Biochemist: Which surface of the target, a DUF951 domain-containing protein from Chloroflexota, does this antibody Fv cover?

Target: MSQESTPQEPSVQPGDLVTLRKPHPCGSRQWVVSRIGADIGLTCTGCGRTVLLPRHEFRGKVQHITRRPEG

Starting Fv: VH: EVKLQESGPGLVAPSQSLSITCTVSGFSLTDFLVNWVRQPPGKGLEWLGMIVGSVYTSYNSALKSRLSISKDNSKSQVFLKMNSLQTDDTARYYCARISYGDEKGDGAYWGQGTSVTVSS VL: DIELTQSPASLAVSLGQRATISCRASKSVTKNGKDLLFWYQQKPGQPPKLLIYLASNRDSGVPDRFWGSGSGTDFTLNIHPVEEEDAATYYCQHKGDDSSTFGAGTKLEIK

Folding the sequences together gives this model.
Amino acid sequence: MSQESTPQEPSVQPGDLVTLRKPHPCGSRQWVVSRIGADIGLTCTGCGRTVLLPRHEFRGKVQHITRRPEG
Amino acid sequence: EVKLQESGPGLVAPSQSLSITCTVSGFSLTDFLVNWVRQPPGKGLEWLGMIVGSVYTSYNSALKSRLSISKDNSKSQVFLKMNSLQTDDTARYYCARISYGDEKGDGAYWGQGTSVTVSS
Amino acid sequence: DIELTQSPASLAVSLGQRATISCRASKSVTKNGKDLLFWYQQKPGQPPKLLIYLASNRDSGVPDRFWGSGSGTDFTLNIHPVEEEDAATYYCQHKGDDSSTFGAGTKLEIK
Repeated sequence: MSQESTPQEPSVQPGDLVTLRKPHPCGSRQWVVSRIGADIGLTCTGCGRTVLLPRHEFRGKVQHITRRPEG
Repeated sequence: EVKLQESGPGLVAPSQSLSITCTVSGFSLTDFLVNWVRQPPGKGLEWLGMIVGSVYTSYNSALKSRLSISKDNSKSQVFLKMNSLQTDDTARYYCARISYGDEKGDGAYWGQGTSVTVSS
Repeated sequence: DIELTQSPASLAVSLGQRATISCRASKSVTKNGKDLLFWYQQKPGQPPKLLIYLASNRDSGVPDRFWGSGSGTDFTLNIHPVEEEDAATYYCQHKGDDSSTFGAGTKLEIK
């Protein structure tokens, strides 16, 4: 079984800034990637809420990714 | 249980730097936003800044040139550094984990604060 | 940056009466349909305690005699009926994605 069906996926690293399509109930759409793995961990910069999204849900919800410089 | 505890130097001479450590337990620093807030004796609250995720920081614009927030996830510690202290930086310094909403684990959790006096 | 002006600086209210505390923002604190305005209570010797988030939502465990209202730039915290334990200083706060500001506080005394 080959992996030829996954050509280009959004690449994220911890610290990247993500805008999701719909606002969180706190009014913010801005999230920071807190961890990566099988799931993507996101922390809302507005209210501090953290969620874990399966990669397929992340891909469907993400509007924009801004790569943060390594500090 | 969620706990935060600040530890600082107590007394600092003017023009020197301040370093305060916030030690946390009951949650992972990778998953939560941490705020720093100070309060001069008998005065109001002043937000200093926050750290989110691994390295995302934001600061009070009036103090930004003197502030640095960092953390060490493996030690469960968040650090506040402030340069060029003056006597009006005398205050109680708090760290706080604040997340709004109705999910389990949401809430506002504050340390008791640590007192810092800037005096010669 | 947004400035928050609280009034009055202090007030004294009799037990059982209503206390009304005002917070005015220098510009709108509304983002994506939510008012990013928060209320805290602080008693002497204690850290602040969150009362109200997003202008009108009570935090867990906060009695319904505390309630927030307003939108845009003008907000109030109401306490009715006032009880002995409500003697404290109350702060409003704005929190955006990259900044936060507190009002100067309002001291409530029970007369």

Structural biologist: It covers strands bearing target Val32, Thr43 and Arg49, and the loops around target Cys26 and Cys47. Numbering is sequential along each chain, with no antibody scheme. The structures are predicted, and every verdict on binding is computed from them rather than measured.

Biochemist: The first step puts heavy-chain lysine in place of Tyr56, aspartate in place of Ser99, and leucine in place of both Tyr100 and Asp102. What happens?

Structural biologist: It ranks far worse, so the starting design remains the template, the best so far. Heavy-chain Tyr56, in CDR-H2, originally lies against target Leu17, Val32, Thr45 and Arg68. Lysine may suit that partly greasy patch poorly, but the variant cannot be placed reliably, and no edit is isolated.

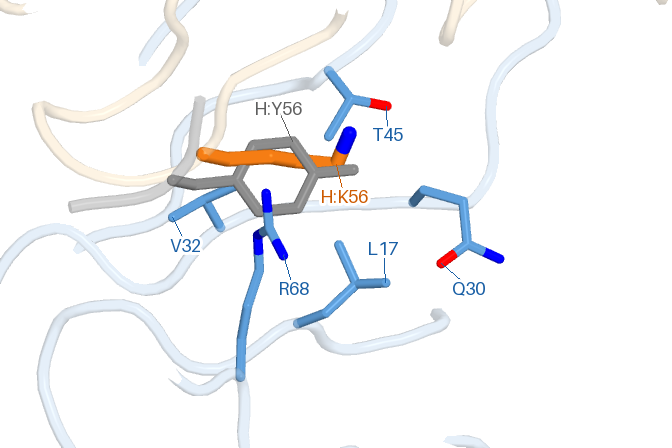
Lysine (orange) in place of heavy-chain Tyr56 (gray), with target Leu17, Val32, Thr45 and Arg68 (blue). Here and below, any dashes link polar atoms that lie close in one sampled model; a bond that most other predictions lack is treated as absent in the text.

Biochemist: What about isoleucine in place of heavy-chain Ser99, with light-chain serine in place of Lys31 and aspartate in place of Gly33?

Structural biologist: That is predicted to strengthen binding, and all three enter the template. In CDR-H3, isoleucine rests on target Gly48 and Arg49, which serine only grazes. In CDR-L1, the new serine hydrogen-bonds to the target Gly27 backbone, while the aspartate makes no lasting contact. Either the packing or the bond could explain the gain.

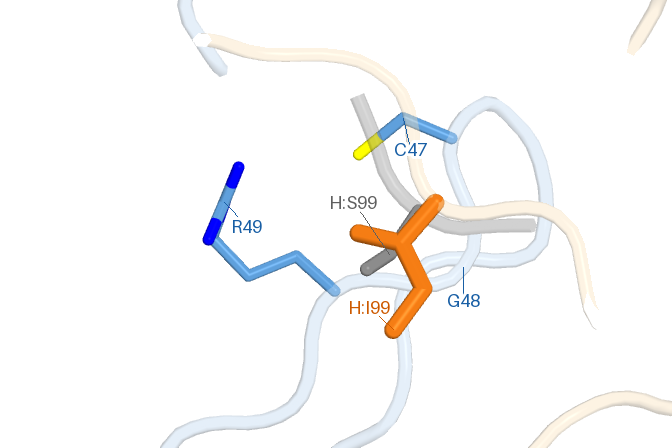
Isoleucine in place of heavy-chain Ser99, with target Cys47, Gly48 and Arg49.

Biochemist: And phenylalanine in place of heavy-chain Tyr100, plus light-chain arginine in place of Asn32, phenylalanine in place of Leu54 and isoleucine in place of Gly96?

Structural biologist: The modelled interaction gets much weaker. Light-chain Asn32 touches target Pro23 and hydrogen-bonds to the Gly27 backbone; arginine keeps only the proline contact. Light-chain Asp97 also loses a bond to target Thr45. The short amide probably fits this loop better, though the other edits may contribute.

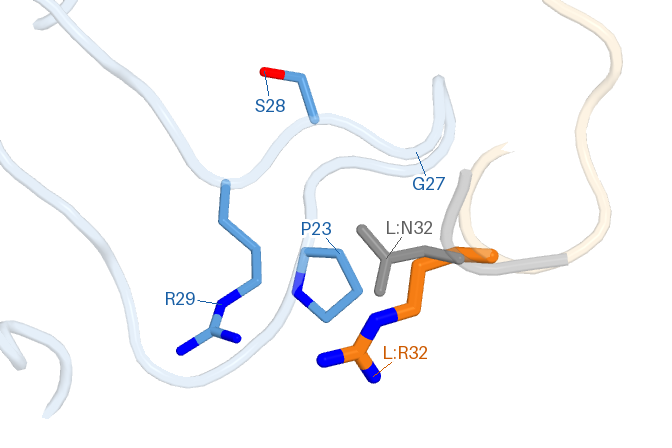
Arginine in place of light-chain Asn32, with target Pro23 and Gly27.

Biochemist: Suppose phenylalanine in place of heavy-chain Tyr100 comes with light-chain serine in place of Asn32, tyrosine in place of Lys95 and asparagine in place of Asp97?

Structural biologist: That is expected to be a far weaker binder. The original light-chain residues hydrogen-bond to target Gly27, Ser28, Thr45 and Gly46, and their replacements make none of those bonds. The phenylalanine also loses tyrosine's hold on target Cys26 and Cys47. The dismantled polar network is a likely cause.

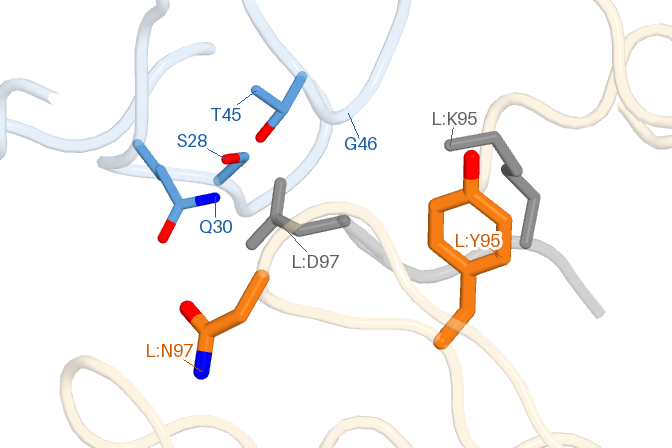
Light-chain asparagine in place of Asp97 and tyrosine in place of Lys95, with target Ser28, Gln30, Thr45 and Gly46.

Biochemist: How does leucine in place of light-chain Asp97 fare alone?

Structural biologist: It is predicted to be severely damaging. Leucine touches target Leu17, Gln30 and Thr45, but cannot reproduce this CDR-L3 aspartate's hydrogen bonds to target Ser28, Thr45 and Gly46. Apparently neither nonpolar packing nor new bonds elsewhere to target Arg68 can compensate.

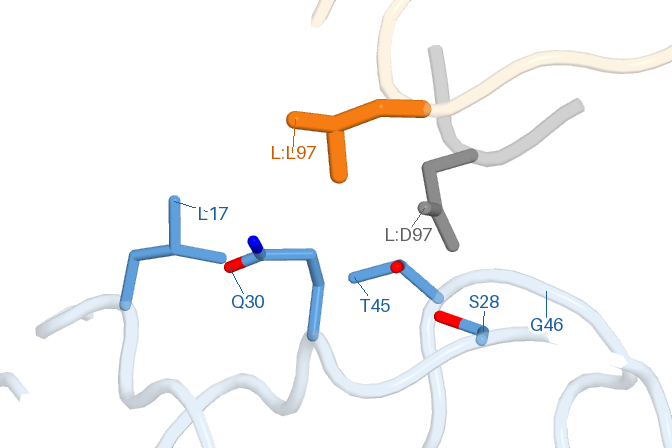
Leucine in place of light-chain Asp97, with target Leu17, Ser28, Gln30 and Thr45.

Biochemist: What of heavy-chain methionine in place of Ser54, histidine in place of Tyr100, leucine in place of Glu103 and tryptophan in place of Asp106?

Structural biologist: This step ranks far worse. Heavy-chain Glu103 and Asp106 both form salt bridges with target Arg49, whereas their hydrophobic replacements find no stable partner. Methionine drops serine's bond to target Gly15, and histidine trades tyrosine's packing for a bond to target Gly46. Losing the charge pairing plausibly matters, but is not isolated.

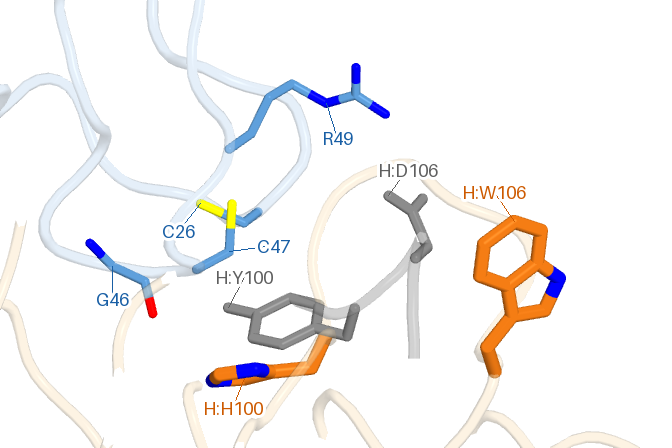
Heavy-chain histidine in place of Tyr100 and tryptophan in place of Asp106, with target Gly46, Cys47 and Arg49.

Biochemist: And arginine in place of light-chain Leu36?

Structural biologist: The modelled interaction gets stronger, and arginine joins the template. Leucine hardly reaches target Cys26, while arginine hydrogen-bonds to the backbones of target Cys26 and Gly46. Its length and hydrogen-bond donors seem suited to bridging carbonyls on the two loops.

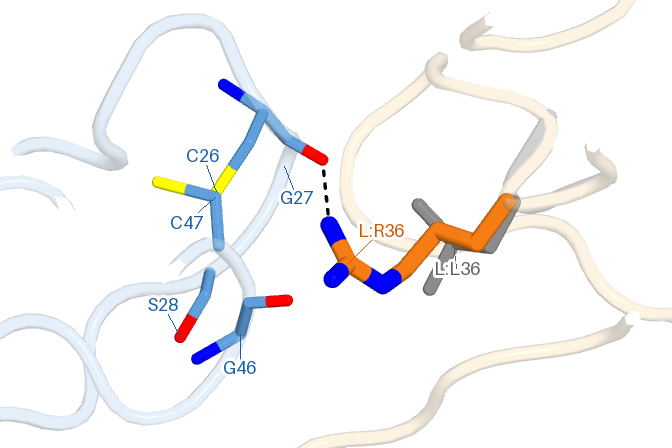
Arginine in place of light-chain Leu36, with target Cys26 and Gly46.

Biochemist: Now take heavy-chain threonine in place of Asp31 and tyrosine in place of Met50, with light-chain threonine in place of both Lys34 and Asp97.

Structural biologist: Together they are predicted to weaken binding sharply. Heavy-chain position 31 loses its salt bridge to target Arg35, light-chain position 34 lets go of target Pro25, and the hydrogen bonds of light-chain Asp97 vanish. The tyrosine adds packing on target Thr45. Given the earlier single edit, light-chain position 97 is the leading suspect.

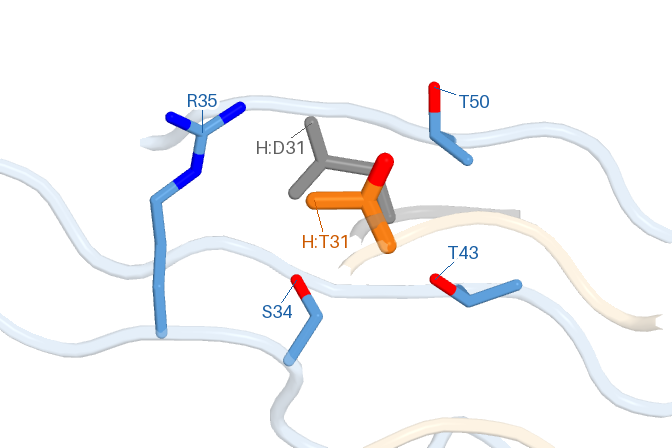
Threonine in place of heavy-chain Asp31, with target Ser34, Arg35 and Thr43.

Biochemist: What does aspartate in place of heavy-chain Tyr56 do?

Structural biologist: It ranks far worse. The template's ring covers target Leu17, Val32 and Pro69, and the variant has no trustworthy bound arrangement. A small charged group presumably suits that hydrophobic surface badly.

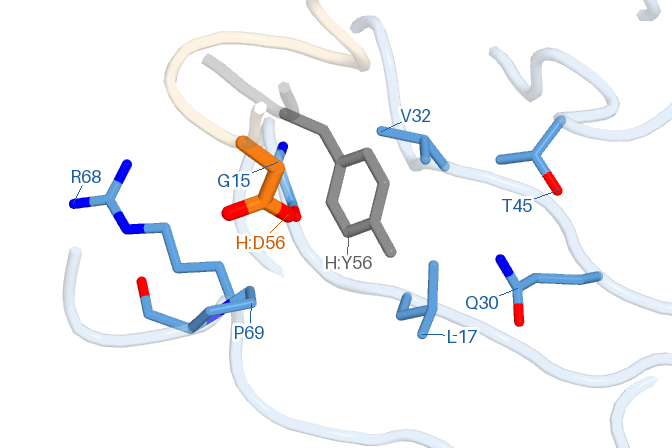
Aspartate in place of heavy-chain Tyr56, overlaid on the template's pose, with target Leu17, Val32 and Pro69.

Biochemist: How about heavy-chain histidine in place of Val55, valine in place of Tyr56, phenylalanine in place of Tyr100 and glutamine in place of Glu103?

Structural biologist: The set is predicted to be tolerated, ranking about level, so the template stands. Valine retains contact with target Val32, phenylalanine with target Cys47 and glutamine with target Arg49, while histidine gains a bond to the target Arg68 backbone. In this company, heavy-chain position 56 apparently manages with a smaller nonpolar residue.

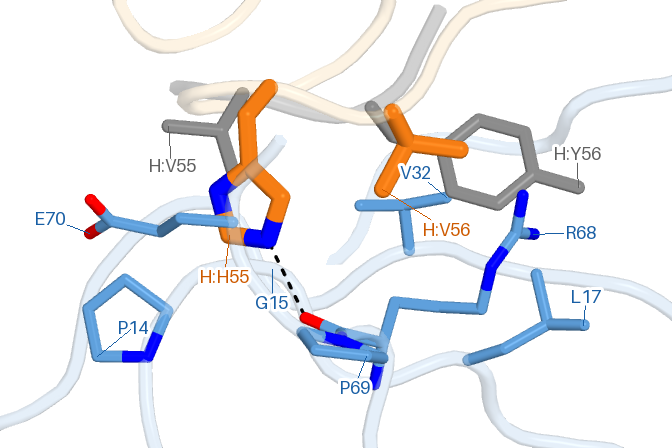
Heavy-chain valine in place of Tyr56 and histidine in place of Val55, with target Gly15, Val32 and Arg68.

Biochemist: And glutamine in place of heavy-chain Glu103 by itself?

Structural biologist: Predicted binding is essentially unchanged, and the edit is not kept. A hydrogen bond replaces the salt bridge to target Arg49, and the packing persists. A neutral polar partner may suffice because heavy-chain Asp106 still supplies a negative charge.

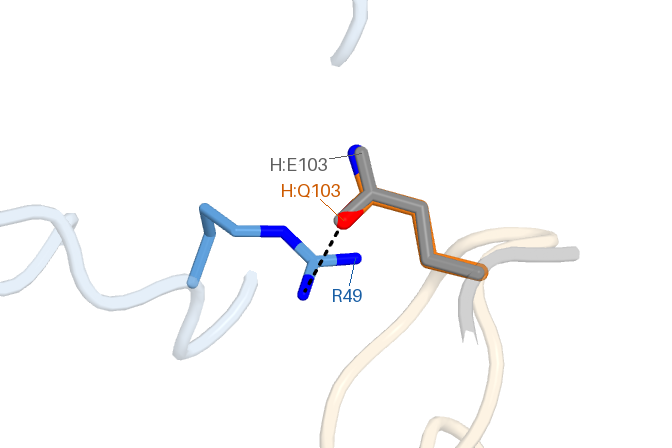
Glutamine in place of heavy-chain Glu103, with target Arg49.

Biochemist: What follows from heavy-chain glycine in place of Asp31, aspartate in place of Ser54, and leucine in place of both Val55 and Ile99?

Structural biologist: This is expected to be a stronger binder, and becomes the template. Heavy-chain Leu55 settles against target Pro14, Gly15 and Arg68, which valine only skims. Glycine keeps the backbone bond to target Thr43 but gives up the Arg35 salt bridge. Heavy-chain Asp54 makes little contact, and Leu99 still meets target Gly48. Fuller packing may outweigh the losses, though no edit can claim the credit alone.

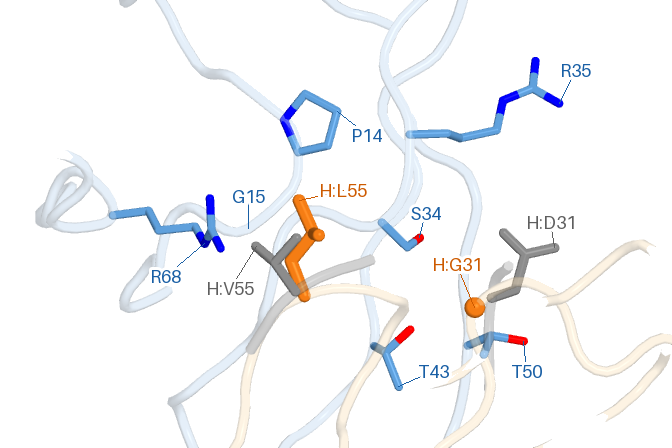
Heavy-chain glycine in place of Asp31 and leucine in place of Val55, with target Pro14, Arg35, Thr43 and Arg68.

Biochemist: Consider heavy-chain aspartate in place of Leu55 and threonine in place of Asp106, with isoleucine in place of light-chain Leu54.

Structural biologist: They are predicted to be highly damaging. Aspartate exchanges leucine's packing for a salt bridge and backbone bond with target Arg68, while threonine loses the bridge to target Arg49. Isoleucine still touches target Cys26. The new charge pair seemingly cannot repay what is lost.

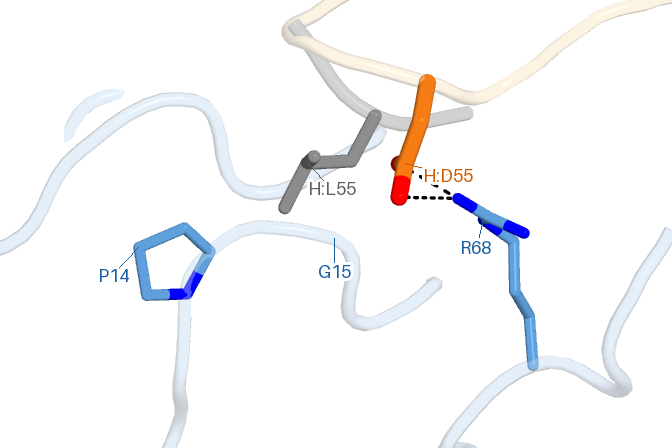
Aspartate in place of heavy-chain Leu55, with target Pro14, Gly15 and Arg68.

Biochemist: What about glutamine in place of heavy-chain Glu103, with light-chain glutamine in place of Asn32 and alanine in place of Gly96?

Structural biologist: That step ranks far worse. With no dependable model of the complex, new contacts cannot explain it. The heavy-chain edit is tolerated alone on an earlier template, so suspicion falls on the light-chain pair: a longer amide might miss target Gly27, or alanine might crowd target Thr45 and Gly46.

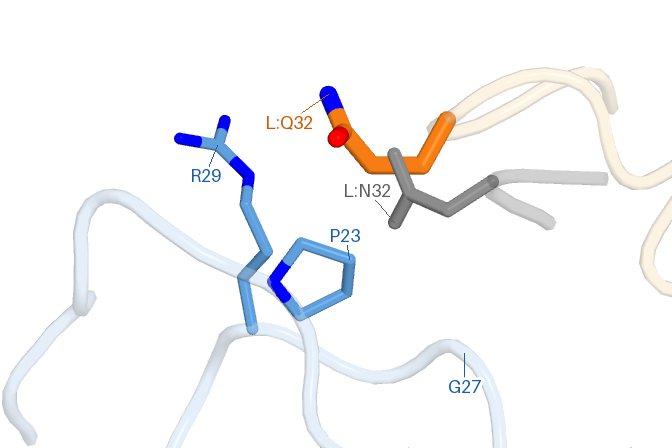
Glutamine in place of light-chain Asn32, with target Pro23 and Gly27.

Biochemist: And methionine in place of heavy-chain Leu55?

Structural biologist: It ranks about the same, so leucine stays. Methionine keeps the contacts with target Gly15 and Arg68, though not Pro14, suggesting that another sizeable nonpolar side chain can serve.

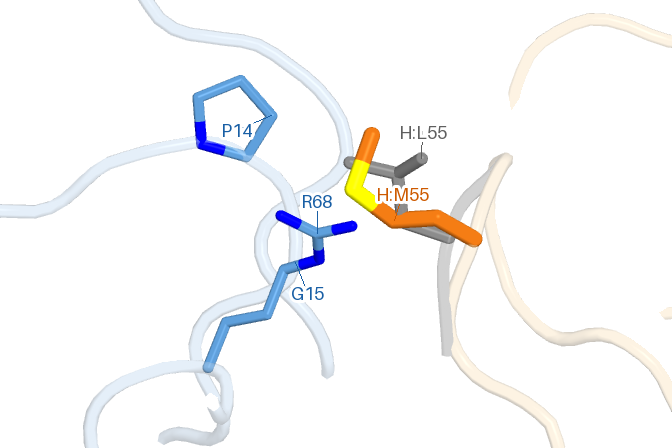
Methionine in place of heavy-chain Leu55, with target Pro14, Gly15 and Arg68.

Biochemist: Which design comes out best overall?

Structural biologist: The current template, which ranks far better than the start. It carries heavy-chain Gly31, Asp54, Leu55 and Leu99, and light-chain Ser31, Asp33 and Arg36.

Final Fv: VH: EVKLQESGPGLVAPSQSLSITCTVSGFSLTGFLVNWVRQPPGKGLEWLGMIVGDLYTSYNSALKSRLSISKDNSKSQVFLKMNSLQTDDTARYYCARILYGDEKGDGAYWGQGTSVTVSS VL: DIELTQSPASLAVSLGQRATISCRASKSVTSNDKDRLFWYQQKPGQPPKLLIYLASNRDSGVPDRFWGSGSGTDFTLNIHPVEEEDAATYYCQHKGDDSSTFGAGTKLEIK

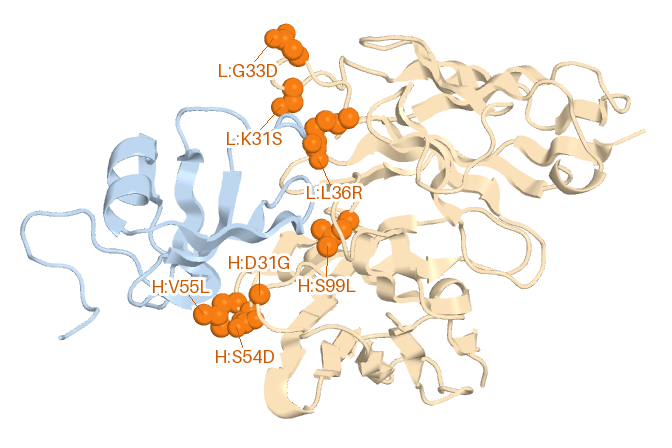
The final complex, with the target pale blue, the binder pale orange and side chains that differ from the start as orange spheres.

Biochemist: So what does this target want from a binder?

Structural biologist: The predictions favor light-chain hydrogen bonding to the target's loops: Asp97 for target Ser28, Thr45 and Gly46, Arg36 for the target Cys26 and Gly46 backbones, and probably Asn32 for target Gly27. On the heavy-chain side, they favor nonpolar packing at position 56 over target Val32 and, less certainly, at 55 by target Pro14 and 99 by target Gly48. Target Arg49 appears best served by heavy-chain Asp106, with glutamate or glutamine at 103.

They disfavor aspartate at heavy-chain position 56 and replacing light-chain Asp97. Combined edits also caution against changing light-chain Asn32 or removing heavy-chain Asp106, even when new contacts appear elsewhere.